Client: The target is the DUF3168 domain-containing protein from unclassified Autographiviridae, or one domain of it: MARDVSNFIRISIPVSVLRTEPVHEAVKTLTAAAGGGTSWSADGAWFDSEDNLHSESVRVFVWNFHTDDYGKVDAAARQLVERLFEAGEKAVLKERNYDLGIAERARTVPGYAARMLFAPTKH

The starting binder is: DRALDLLERRLLDFVRVNHDDPEELFFMADVLRNLARVVRDRVLREASEEAARIFEEAARRGLSAEEIMRRLREALRKYAAIRRREQ

A model of the two together, with the target as the first chain:
């Protein structure tokens, strides 16, 4: 059967953090779990609560995967987010589309969500 | 029933990873309600709606992974029995 890879996860990772071994290895694990991924360079910019402009170079990753691989892909993504928090990231934007692979019309089950995940305030 | 078996497997996989995150549990409930809106099969539609309610209650009450999975299995088994009777 042709594999439907309509599920995806997208995470942006600052370049400085991506270079660290724990984050780099977590990206590799997620890529292996998904069966591949794509990425591109971008610049992120945002204002903090004091109206200071912050900017940083990021790499945006997208992993498309089949619903049968969801469990291992989701577990690997959770690990990557944990490594990002351990590396000092305060917040991670995780976008995803989740398709249960059951609907009679192949593209008709929307499961898109974007979530800002925040580092735990306490260890 | 292949569709119900797939639904069960996919939902149990989700619970194993996400049981401790109420926002993820609410997310899956939303996905299941979206599935229910597009599915023509009454049994699958109703199973999806009941599964969505299980995820919503799990998120509100903080149910354990084991309890969530138990409720999901019971619900999907019930709907599999209903489908067999209608054949």
């Amino acid at each position: 059967m042709a594999r439907d890879v309509s599920n995806f996860i997208r995470i942006s990772i600052p370049v400085s953090v991506l270079r660290t071994e724990p984050v780099h290895e977590a990206v590799k694990t997620l890529t292996a779990a998904a069966g591949g991924g794509t990425s591109w360079s971008a610049d992120g910019a945002w204002f903090d609560s004091e109206d200071n402009l912050h900017s940083e170079s990021v790499r945006v990753f997208v992993w498309n995967f089949h619903t049968d691989d969801y469990g291992k892909v989701d577990a690997a993504a959770r690990q990557l987010v944990e490594r990002l928090f351990e590396a000092g990231e305060k917040a991670v934007l995780k976008e995803r589309n989740y398709d249960l692979g059951i609907a009679e019309r192949a593209r008709t089950v929307p499961g898109y969500a974007a979530r800002m995940l925040f580092a735990p305030t306490k260890h | 029933d292949r569709a119900l078996d797939l639904l069960e497997r996919r939902l149990l996989d989700f619970v194993r990873v996400n049981h401790d995150d109420p926002e993820e549990l609410f997310f899956m409930a939303d996905v299941l309600r979206n599935l229910a809106r597009v599915v023509r099969d009454r049994v699958l539609r109703e199973a999806s709606e009941e599964a969505a309610r299980i995820f919503e209650e799990a998120a509100r009450r903080g149910l354990s992974a084991e309890e969530i999975m138990r409720r999901l299995r019971e619900a999907l088994r019930k709907y599999a029995a209903i489908r067999r009777r209608e054949q």

Consultant: All structures and binding outcomes here are computed, not measured.

Client: Take D13E in the binder's first helix, where Asp13 grazes the target's Gly71.

Consultant: Predicted affinity is about the same, so the starting design remains the reference. Glu13 rests against Gly71, but the binder's Arg9 loses its salt bridge to target Asp68.

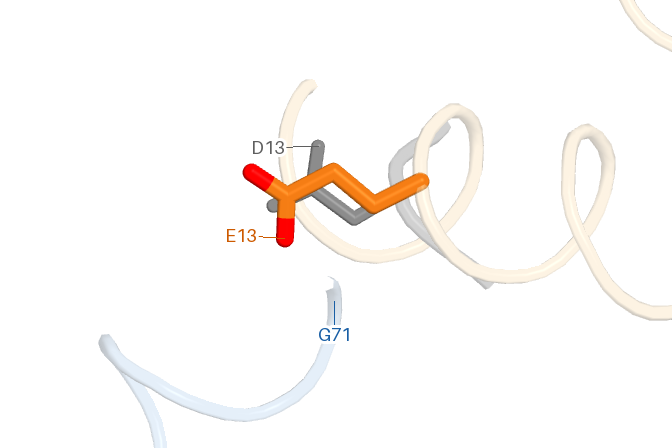
D13E beside Gly71, with old side chains gray, new ones orange and target residues blue. These views use one predicted model apiece and draw its polar contacts as dashes; the text counts only contacts that most of the models share.

Client: What about F27P/V31L/D41Y? In helix 2, Phe27 lies against the target's Arg96, Tyr98, Gly111 and Ala113, and Val31 against its Leu100. Loop residue Asp41 has no lasting contact.

Consultant: Predicted affinity is lower, and no reliable bound arrangement emerges. Proline plausibly disrupts the helix, though its effect isn't isolated.

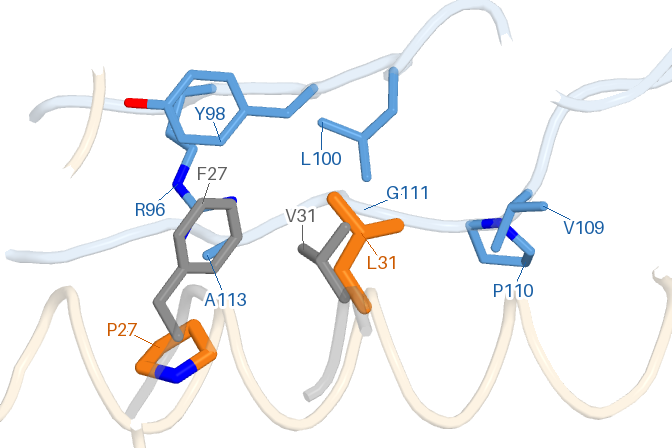
V31L and F27P with target Arg96, Tyr98, Leu100 and Ala113.

Client: And R16E? Arg16, in helix 1, doesn't engage the target.

Consultant: There is little change in predicted affinity. Glu16 doesn't engage it either, which probably explains why reversing the charge is tolerated.

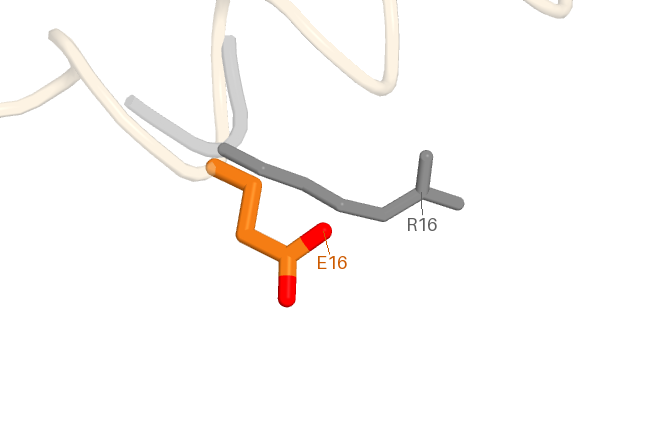
R16E, with no target residue near enough to draw.

Client: Ala3 brushes the target's Ile102. What does A3V do?

Consultant: It leaves predicted affinity essentially unchanged. Valine, though larger, still only brushes Ile102.

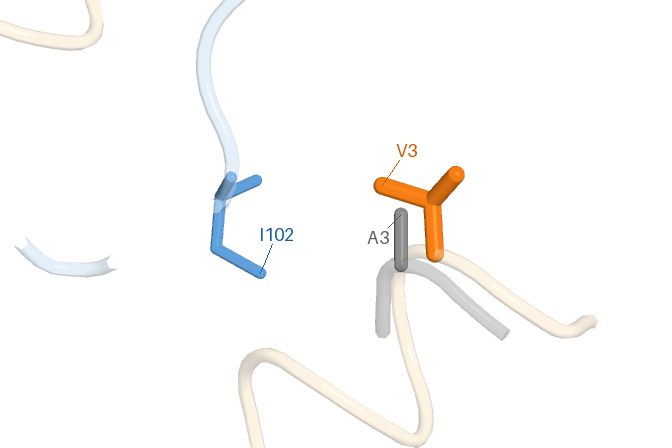
A3V beside target Ile102.

Client: V43I? Val43 sits in helix 3, without steady target contact.

Consultant: Predicted affinity stays level, and isoleucine finds no partner either.

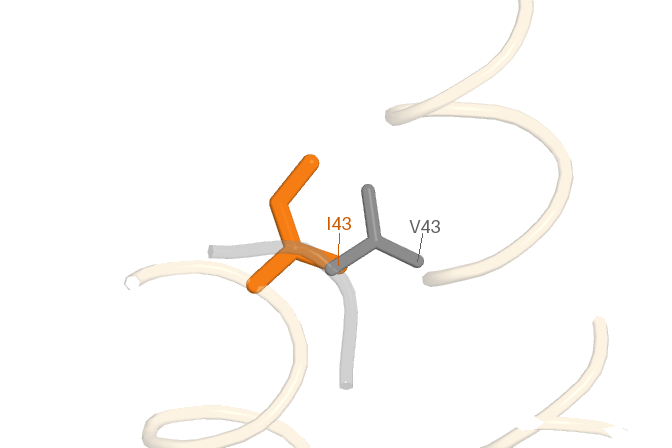
V43I, with no target residue within drawing range.

Client: Consider V17H/D20E/E23K. Val17 touches the target's Asp74 and Ala75, and its backbone hydrogen-bonds to Arg78. Asp20 and Glu23 form salt bridges with target Arg78 and Arg115, respectively.

Consultant: This mutant roughly matches the reference in predicted affinity. His17 keeps the backbone bond and leans on target Gly71. The salt bridges vanish while the binder's Asn18 gains a hydrogen bond to Arg78, so they may be dispensable or compensated.

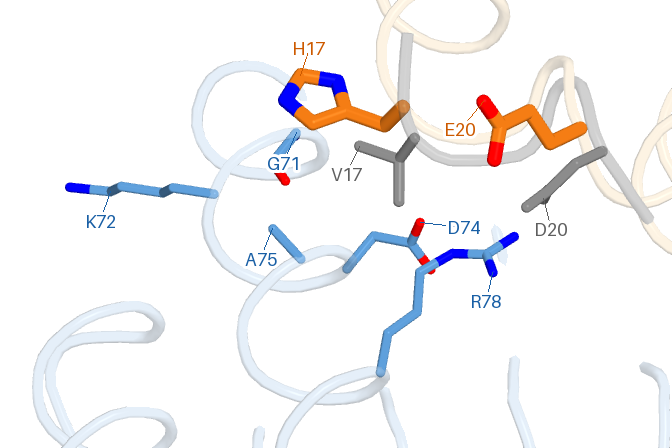
V17H and D20E near target Gly71, Asp74 and Arg78.

Client: What about F27L, replacing the ring that lies across the target's strands?

Consultant: Predicted affinity hardly moves. Leu27 contacts target Arg96, Ala113 and Arg115, suggesting that a nonaromatic hydrophobic side chain can serve here.

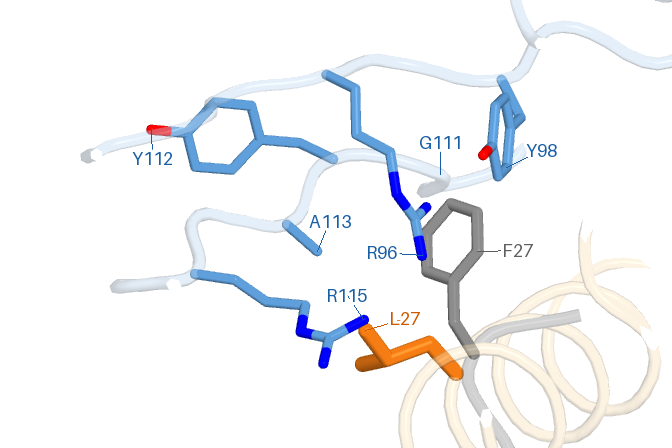
F27L among target Arg96, Tyr98, Ala113 and Arg115.

Client: Take R10E/E24Q/L35M. Arg10 touches the target's Thr67 and Leu100, hydrogen-bonds to Leu100's backbone and pairs with Asp68. Glu24 pairs with its Arg96 and Arg115, while Leu35 skims its Leu100 and Ala103.

Consultant: Predicted affinity is far lower, with no dependable placement of the binder. Glu10 could repel Asp68, and Gln24 lacks the charge that suits the arginines, but the blame can't be divided.

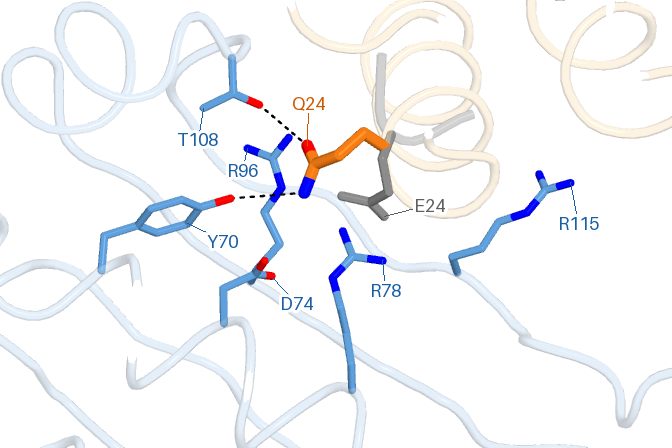
E24Q with target residues including Arg96 and Arg115.

Client: L11I? Leu11, in helix 1, just reaches the target's Leu100.

Consultant: No real shift in predicted affinity follows. Isoleucine makes similarly marginal contact.

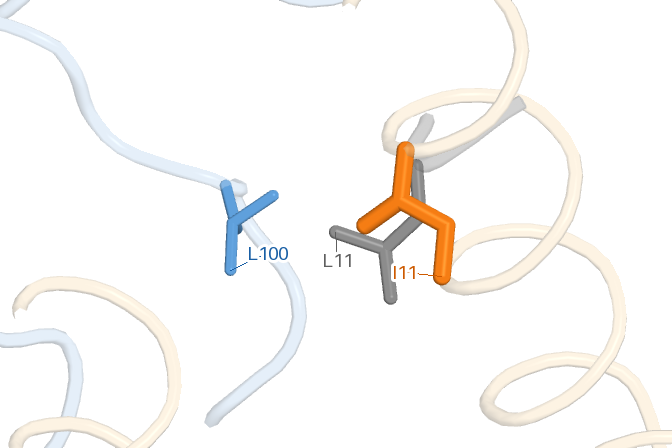
L11I beside target Leu100.

Client: And L35F, where helix 2 skims the target's Leu100 and Ala103?

Consultant: Predicted affinity is higher, and this becomes the reference. Phe35 settles against target Leu100 and Ile102, probably covering hydrophobic loop surface that leucine scarcely reaches. Elsewhere, binder Asn18 switches from target Asp74 to Arg78, and binder Asp20 loses its salt bridge.

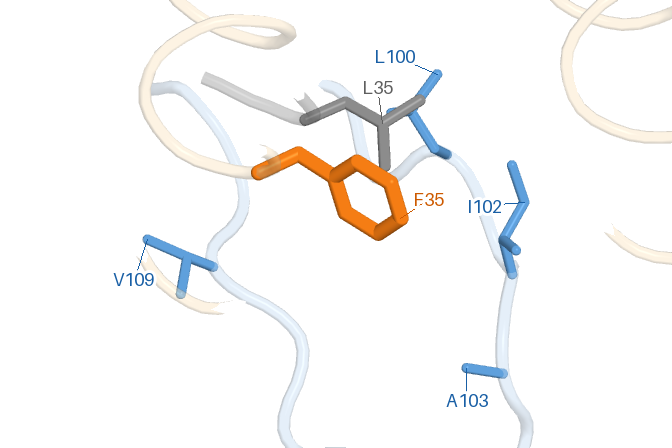
L35F with target Leu100, Ile102, Ala103 and Val109.

Client: Asp30, also in helix 2, has no stable target partner. How does D30R fare?

Consultant: It gives higher predicted affinity and joins Phe35 in the reference. Arg30 hydrogen-bonds to the backbone of target Tyr112, likely because arginine is long and donates hydrogen bonds, unlike aspartate. Binder Val38 also gains a backbone bond to target Ala106, and binder Ala3 meets target Glu104.

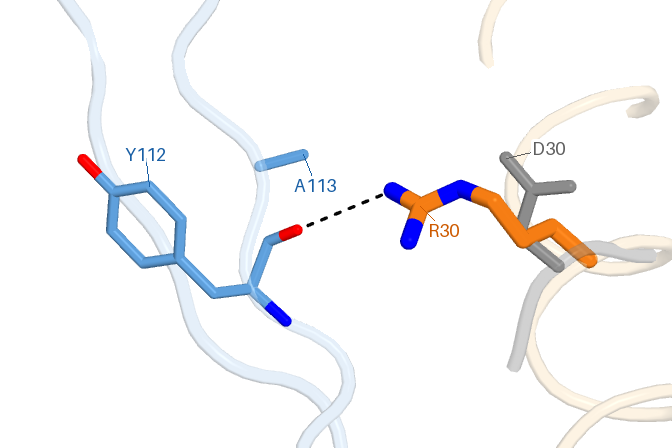
D30R near target Tyr112 and Ala113.

Client: What of A3Q/E23Y/F27L? Ala3 touches the target's Glu104, Glu23 pairs with its Arg115, and Phe27 covers its Tyr98, Gly111 and Ala113.

Consultant: Predicted affinity comes out lower. Gln3 makes only glancing contact, Tyr23 lies on target Ala113 and Arg115 without a salt bridge, and Leu27 meets Arg96. Binder Leu7 and Arg10 stop packing against target Leu100. Since F27L and losing Glu23 were each tolerated earlier, the combination or the changed background may matter.

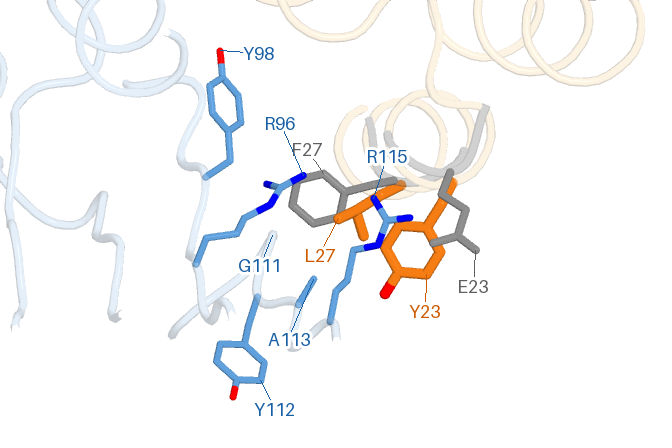
F27L and E23Y near target Arg96, Tyr98, Ala113 and Arg115.

Client: Consider F14Y/F35L/V38L. Phe14 rests on the target's Tyr70, and Phe35 on its Leu100, Ile102 and Arg105. Val38 touches its Arg107 and Val109, besides bonding to Ala106.

Consultant: The result is lower predicted affinity. Tyr14 keeps Tyr70, but Leu35 retains only Ile102, and Leu38 loses the backbone bond and hardly reaches the loop. Undoing L35F probably contributes, though Leu38 may too.

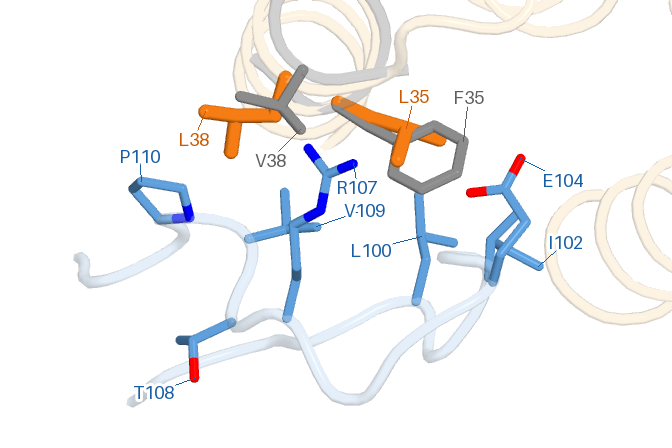
F35L and V38L with target Leu100, Ile102, Arg107 and Val109.

Client: V39S? Val39, in the loop after helix 2, grazes the target's Glu104 and Arg105.

Consultant: Here predicted affinity is lower. Ser39 brushes target Ala106, and neighboring Val38 loses its backbone bond to that residue. Valine's branched side chain may help hold the binder's loop in shape.

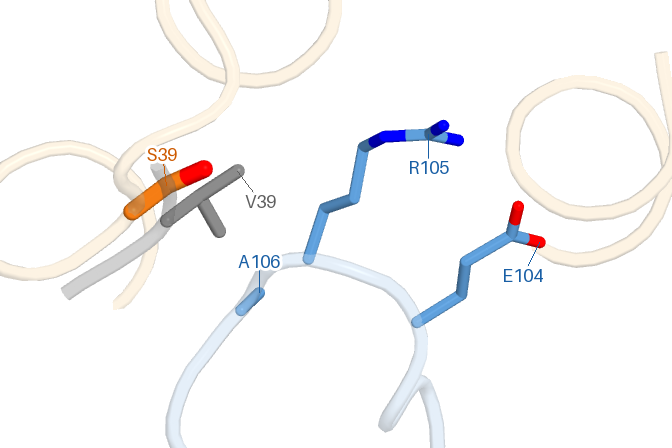
V39S near target Glu104, Arg105 and Ala106.

Client: And L7E/V17L/L32S? Leu7 nestles against the target's Leu100 and Ile102, Val17 touches its Asp74, and Leu32 skims its Leu100.

Consultant: Predicted affinity falls far lower, and the binder's position becomes uncertain. Glu7 would put charge against a hydrophobic patch, and Ser32 might weaken the binder's own packing; neither is isolated.

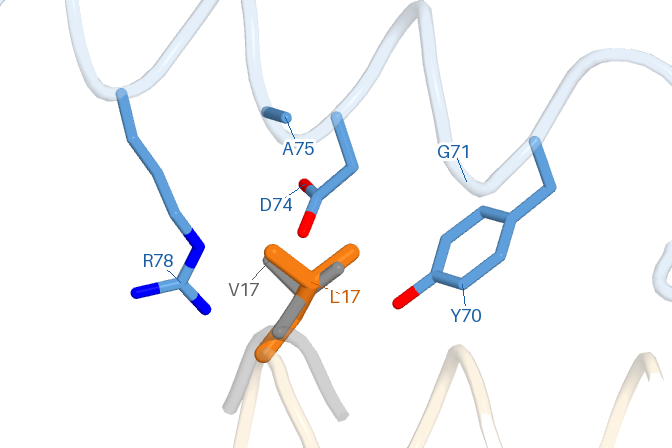
V17L with target Tyr70, Asp74 and Arg78.

Client: What about V17L alone, at that contact with target Asp74?

Consultant: Predicted affinity is comparable to the reference's, pointing to L7E, L32S or both for the previous drop. Leu17 reaches target Tyr70 and bonds through its backbone to Arg78, while binder Val38 loses its hold on target Ala106 and Arg107.

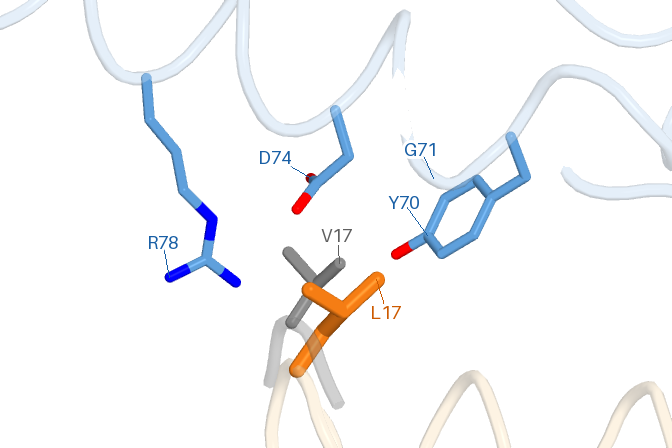
V17L near target Tyr70, Gly71, Asp74 and Arg78.

Client: Take D13E/V17L/M69K. Val17 touches target Asp74, while Asp13 and helix 4's Met69 now have no steady target contacts.

Consultant: Predicted affinity is higher, and all these mutations enter the reference. Glu13 hydrogen-bonds to target Gly71's backbone. Leu17 spans target Tyr70 and Asp74, with its backbone bonded to Arg78, and Lys69 makes no lasting contact. The longer side chains at 13 and 17 may fit the target's helix better together, but neither helped alone, and Lys69 could act indirectly.

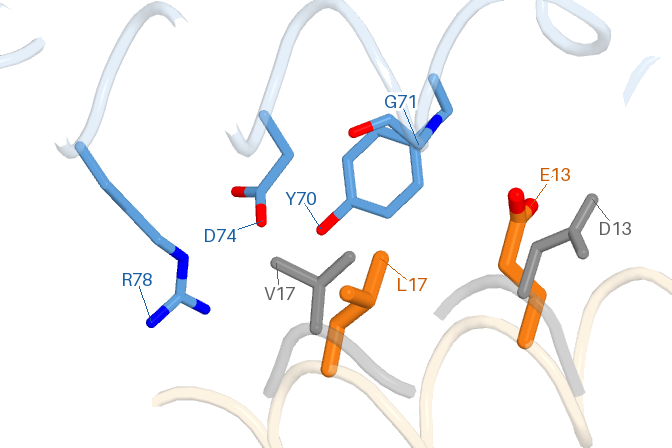
V17L and D13E with target Tyr70, Gly71, Asp74 and Arg78.

Client: And N18S/D21M/E24K? Asn18 hydrogen-bonds to the target's Tyr70 and Arg78, Asp21 pairs with its Arg115, and Glu24 with its Arg96 and Arg115.

Consultant: Predicted affinity is far lower, with no trustworthy bound structure. Removing acids and placing lysine beside arginines likely turns attraction into repulsion, though the shorter Ser18 may contribute.

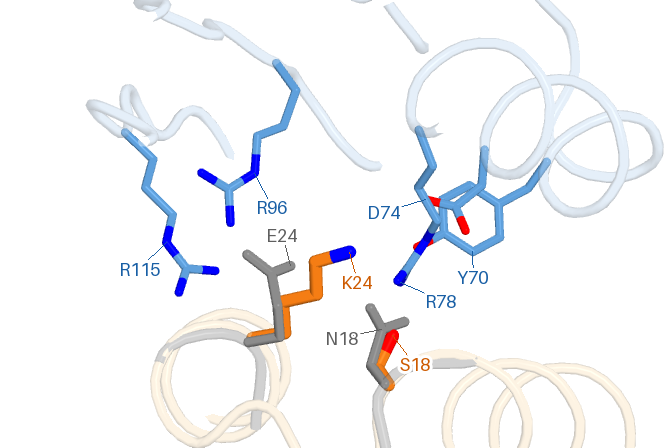
E24K and N18S overlaid on the reference, near target Tyr70, Arg78, Arg96 and Arg115.

Client: Which design is best overall?

Consultant: The one carrying D13E/V17L/D30R/L35F/M69K, with a confidently modelled interface and far higher predicted affinity than the start: DRALDLLERRLLEFVRLNHDDPEELFFMARVLRNFARVVRDRVLREASEEAARIFEEAARRGLSAEEIKRRLREALRKYAAIRRREQ

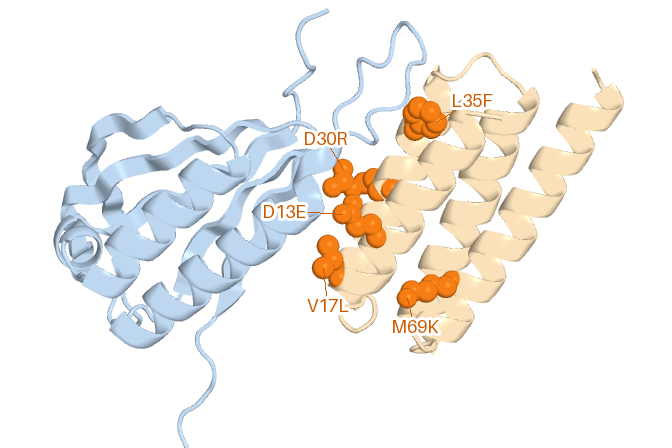
The final complex, with the target pale blue, the binder pale orange and mutated side chains as orange spheres.

Client: So what does this target want from a binder?

Consultant: The predictions favor hydrophobic cover for the target's Leu100 and Ile102, supplied by binder Leu7, Val31 and Phe35, and a long hydrogen-bond donor, Arg30, reaching the backbone of target Tyr112. Phe35 and Arg30 have the clearest individual support. Binder Phe27 covers the target's strands, although leucine can be tolerated there. Along the target's helix, the favored design places Glu13, Phe14, Leu17 and Asn18.

They also favor complementary charges: binder Arg10 facing target Asp68, and binder Asp21 and Glu24 facing the target's Arg96 and Arg115 patch. Keep the binder's Val38 and Val39 beside the target's loop, avoiding serine at 39. Proline in helix 2, charge at position 7 and reversed charges at 10 or 24 also look unfavorable, though that evidence comes only from combined mutations.